Mutating a nanobody against a Rhodococcus polyketide cyclase

The target is a polyketide cyclase from Rhodococcus, or possibly one domain of it: MLESMKLSNDIEIVAPADAVWDVIGRRFDKIGDWATAVPSSVALPGSTTADEAPVAGRVCQTGIRMVPNVTEAIVAYDDSTRSLTYEATQKPRFLSVARNHWTVTPVDERRSMVSYDAEVTTRGVLGLLAGWWMLITLRRAGRQVLADLTHYVEHGVPSPRKQAQLERAARRGRHPTIHR

The starting binder is a nanobody: QVQLQESGGGLVQPGGSLRLSCAASGFTFSDARMYWVRQAPEKGLEWVSTINPDSGKAYYKDSVKGRFTVSRDNAKNTLYLQMNSLKPEDAAQYYCAKNHGPSDTKFPKGDPYPYRGQGTQVTVSS

The site is mostly beta strands, including target K6 to E12, R99 to H101 and M113 to E119, along with the loop at S80 and T81. Numbering is sequential along each chain and follows no antibody scheme. All structures here are predicted, and the binding outcomes are computed from them rather than measured. Each step mutates the baseline, the best design so far.

Would ordering P112→H give me a better binder than I have now? No, the prediction is an equivalent binder. In CDR3, the proline rests against target T81, while histidine hydrogen-bonds to target R82 and touches P106. The trade appears even, and the baseline stays.

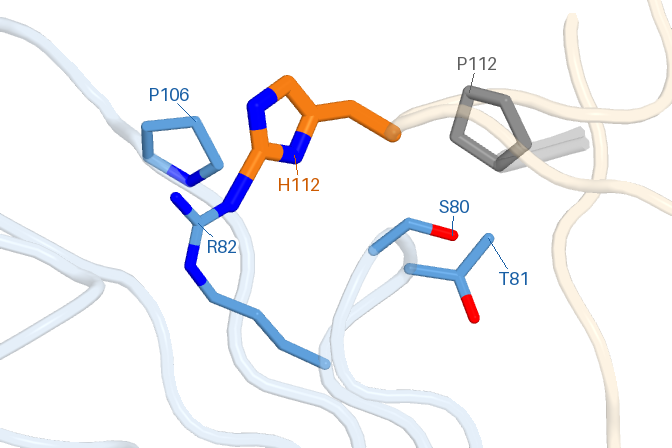
P112→H near target S80, T81, R82 and P106, with the old side chain gray, the new one orange and target residues blue. These views use one predicted model apiece and draw its polar contacts as dashes; the text counts only contacts that most of the models share.

True or false: G110→A strengthens binding to the target. False; predicted binding is essentially unchanged. The CDR3 glycine makes a backbone hydrogen bond to target D78, whereas alanine only grazes D78, S80 and T81. That bond seems dispensable, but with nothing gained overall, glycine remains.

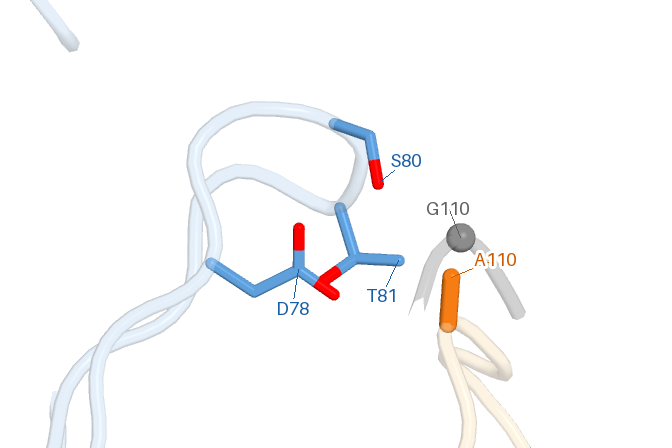
G110→A beside target D78, S80 and T81.

Does R33→H disrupt the binder's association with the target? No, association is predicted to improve. The CDR1 arginine forms salt bridges with target D10 and D117. Histidine instead hydrogen-bonds to both, and to target S8 and S115, while binder Y35 gains a hydrogen bond to target T105. This wider network may suit the patch of serines and aspartates. H33 joins the baseline.

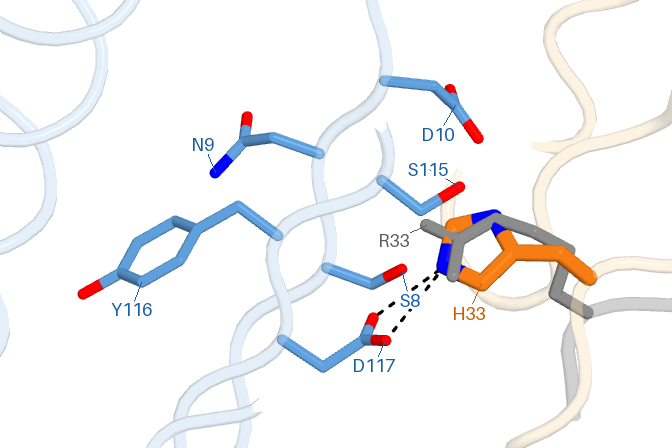
R33→H among target S8, D10, S115 and D117.

What's T105→P in the binder likely to do to binding? Likely diminish it greatly. Neither residue at this CDR3 position keeps a consistent hold on the target, yet hydrogen bonds from binder H33 to target S115 and binder Y35 to target T105 disappear. Proline restricts the backbone and may distort the loop. Threonine stays.

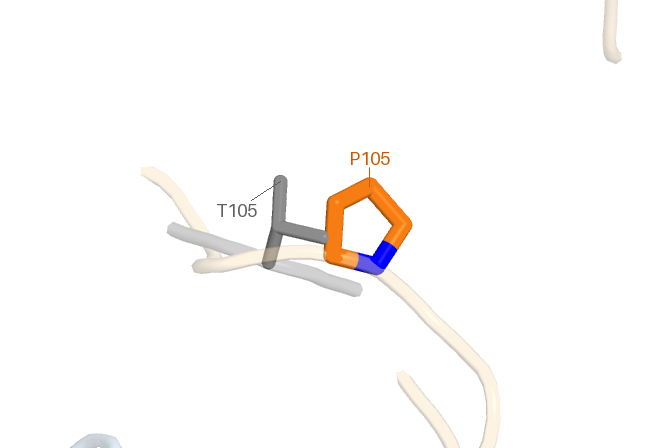
Binder T105→P, with no target residue near enough to draw.

Would ordering D54→L give me a better binder? Yes, a better one is predicted. The CDR2 aspartate touches only target S8, while leucine lies along K6, L7 and S8, and binder N52 gains a hydrogen bond to S8. Covering more of the strand, or shedding a charge, could explain the gain. L54 is carried forward with H33.

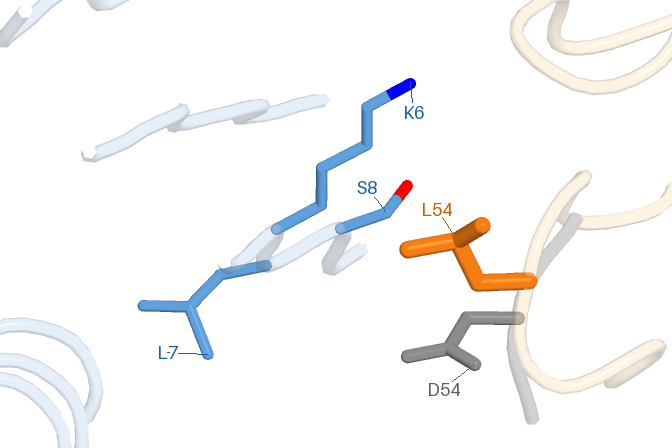
D54→L alongside target K6, L7 and S8.

True or false: binder T105→P strengthens binding on this new baseline. False; modelled binding again gets far weaker. Proline merely brushes target A76, and threonine has no stable contact to lose. The contacts do not explain the drop, though the repeat suggests a backbone effect.

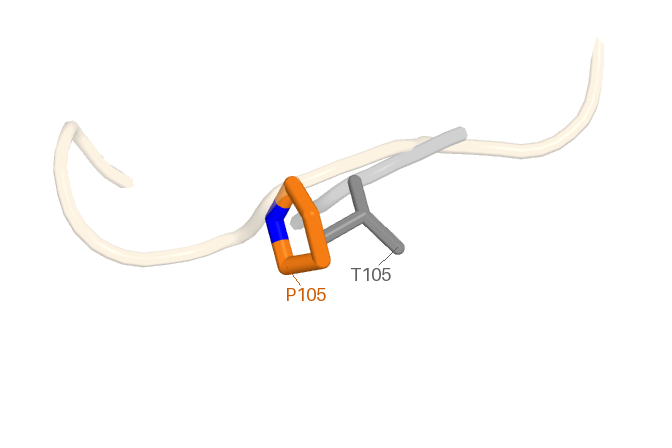
Binder T105→P on the L54 baseline, with no target residue within drawing range.

Does H100→F disrupt association? Yes, in the prediction it does. Both CDR3 rings sit against target T81 and S83, but phenylalanine cannot make histidine's hydrogen bond to T81. Binder H33, Y35 and N99 also lose hydrogen bonds, which new contacts elsewhere apparently fail to offset. H100 stays.

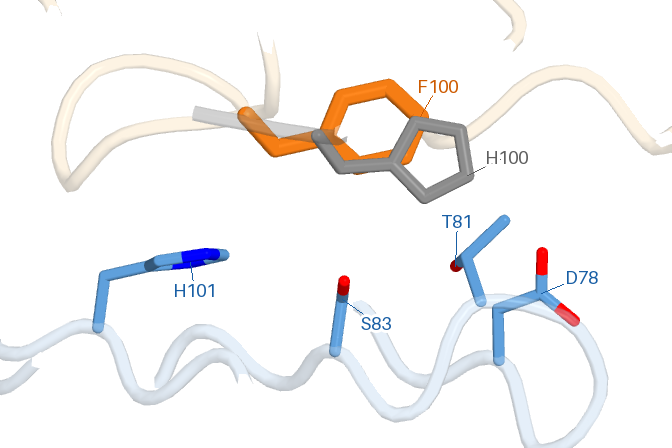
H100→F near target D78, T81, S83 and H101.

What's D31→E + Y35→Q + P112→F likely to do to binding? Likely weaken it sharply. Glutamate preserves the salt bridge to target K6, but glutamine loses tyrosine's hydrogen bond and packing with target T105, and phenylalanine gives up proline's contact with target P106. No single mutation can be blamed, and none is kept.

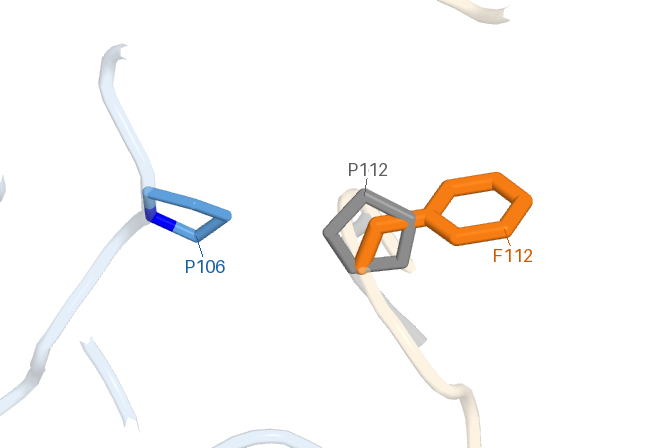
P112→F, one of this step's mutations, with target P106.

Would ordering Y59→F + G101→A + F107→L improve my binder? No, expect a far worse one. Removing the hydroxyl at binder 59 costs a hydrogen bond to the backbone of target D10, and binder 101 remains at the fringe of the interface. F107 nestles against target A76, Y77, D78, S83, L84 and H101, whereas leucine makes only a backbone hydrogen bond to S80. The effects cannot be separated, and the baseline holds.

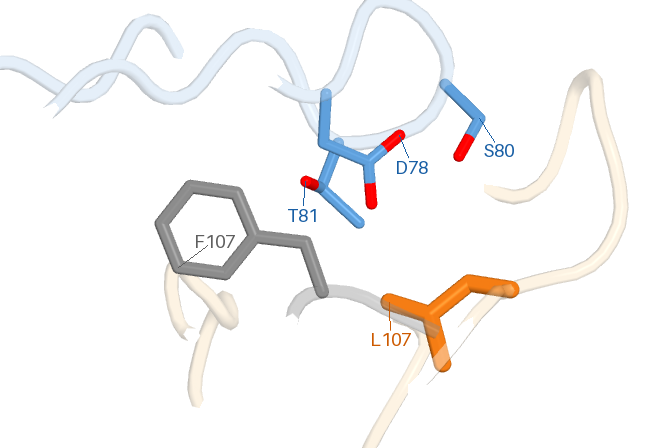
F107→L near target D78, S80 and T81, with the old binder laid onto the new pose.

True or false: H33→R + Y35→T + L54→Q strengthens binding. True, predicted binding improves. Arginine restores the salt bridges to target D10 and D117 and hydrogen-bonds to S115 and the N9 backbone. Glutamine keeps leucine's contact with target L7 and S8 and adds hydrogen bonds to the K6 and S8 backbone, a natural role for an amide beside a strand. Threonine lets go of target T105, which binder W47 now touches. The credit belongs to the set, and all three enter the baseline.

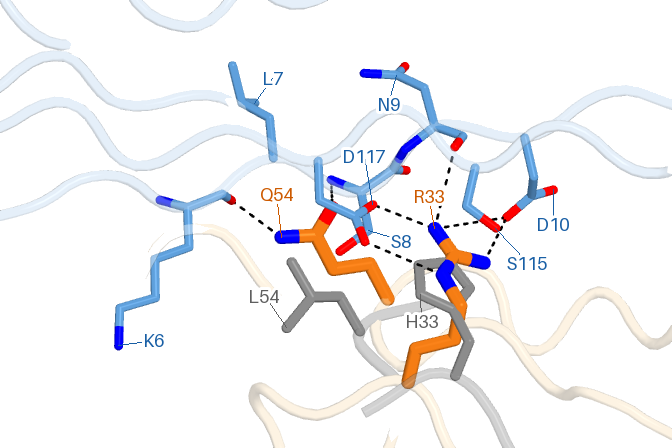
H33→R + L54→Q with target K6 through D10, S115 and D117.

Does G110→K disrupt association? No, computed association is about the same. Lysine keeps glycine's backbone hydrogen bond to target D78 but forms no salt bridge, so its charge seems to go unused. Glycine stays.

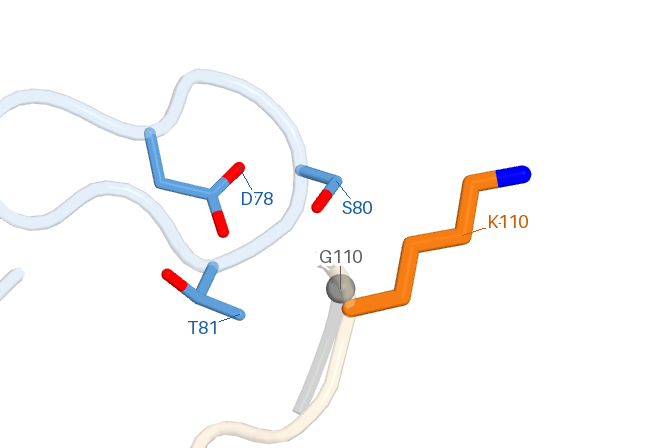
G110→K beside target D78, S80 and T81.

What's R33→Y likely to do to binding? Likely nothing much. Tyrosine loses the salt bridges but hydrogen-bonds to target D10 and the N9 backbone, and spreads over S8, M113, S115 and D117. Broader packing may make up for the missing charge. R33 remains.

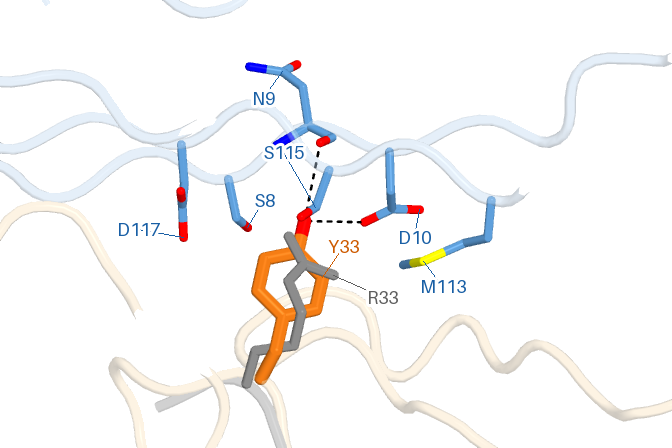
R33→Y among target S8, N9, D10, M113, S115 and D117.

Would ordering P102→M give me a better binder? No, a worse one is predicted. Both residues at this CDR3 position touch target R99, H101, D117, A118 and E119, so those contacts do not explain the loss. Proline, which is kept, may supply a compact fit or a rigid turn.

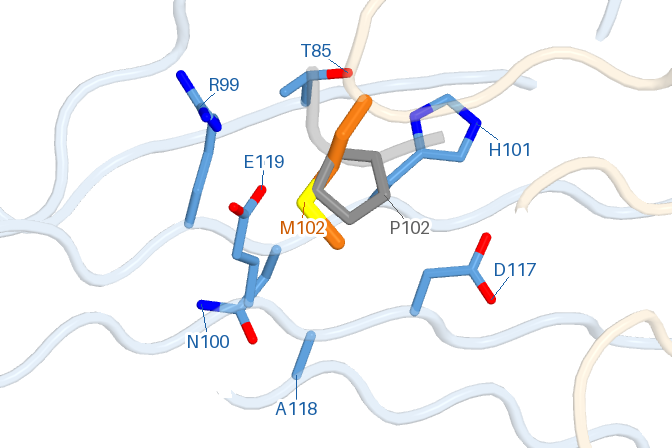
P102→M against target R99, H101 and D117 through E119.

True or false: F107→M strengthens binding. False; modelled binding hardly changes. Methionine retains the ring's contacts with target A76, Y77 and S83 but not L84 or H101. A new hydrogen bond from binder S103 to target E119 may compensate. The baseline is unchanged.

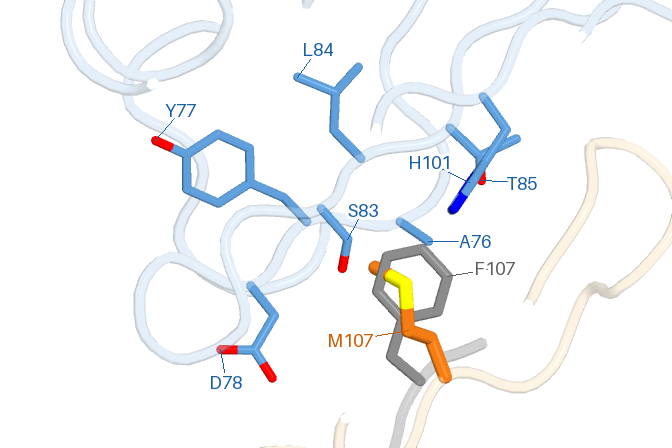
F107→M near target A76, Y77, S83, L84 and H101.

Does P102→F disrupt association? Yes, it is predicted to do so severely. Phenylalanine touches everything proline does, plus target N100, but binder D104 loses its backbone hydrogen bond to target T85 and binder T105 leaves target V75. The previous step tolerates those same losses, so bulk or altered loop shape is the likelier cause. Proline stays.

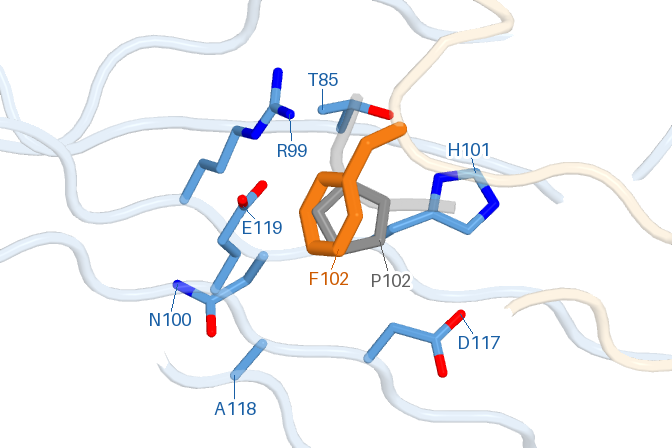
P102→F against target T85, R99 through H101 and D117 through E119.

What's F107→R likely to do to binding? Likely very little. Arginine only skims target S83 and H101, giving up the ring's broad packing, while binder H100, P102 and K109 pick up contacts. F107 stays, though it seems less essential than its contacts suggest.

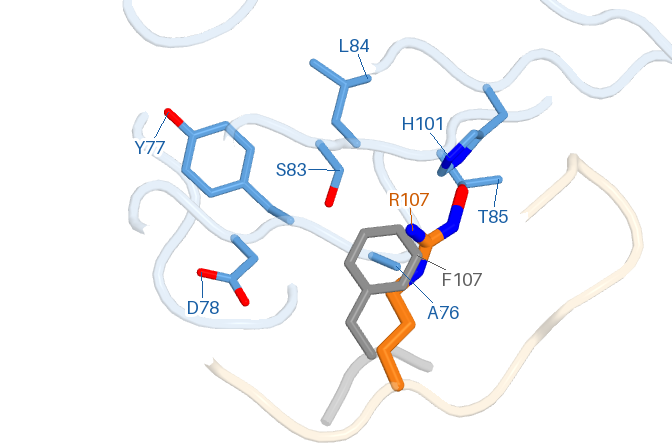
F107→R near target A76, Y77, S83, L84 and H101.

The best design overall carries Y35→T + D54→Q, with position 33 back at arginine, and is predicted to bind far better than the start, with a confidently modelled interface: QVQLQESGGGLVQPGGSLRLSCAASGFTFSDARMTWVRQAPEKGLEWVSTINPQSGKAYYKDSVKGRFTVSRDNAKNTLYLQMNSLKPEDAAQYYCAKNHGPSDTKFPKGDPYPYRGQGTQVTVSS

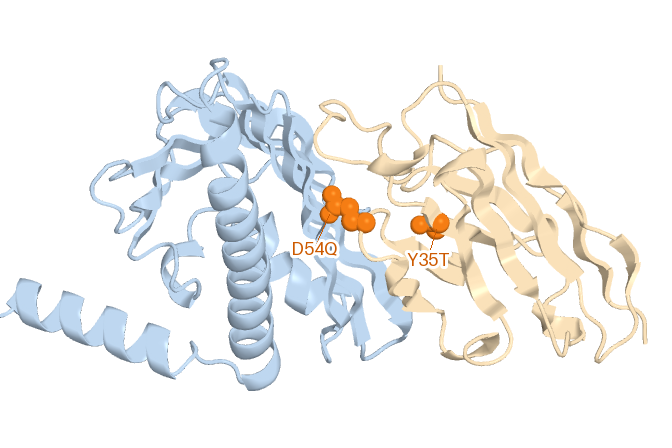
The final complex, target pale blue and binder pale orange, with side chains that differ from the start as orange spheres.

What does this target want from a binder? The predictions favor hydrogen-bonding side chains facing target K6 to D10, S115 and D117. Arginine, histidine and tyrosine each serve at binder 33, although histidine beats arginine on the starting design. At binder 54 they favor an uncharged residue lying along the strand: leucine, or glutamine in company with R33 and T35. Binder D31, N52 and Y59 add polar contacts nearby, while W47 and T50 cover target V107 and M113.

In CDR3, the predictions favor histidine over phenylalanine at 100 and proline at 102. Binder 107, 110 and 112 tolerate the single mutations tried, without benefit. The things to avoid are proline at binder 105, large hydrophobic residues at 102, and the combinations D31→E + Y35→Q + P112→F and Y59→F + G101→A + F107→L. In this loop, preserving shape appears to matter more than touching more of the target.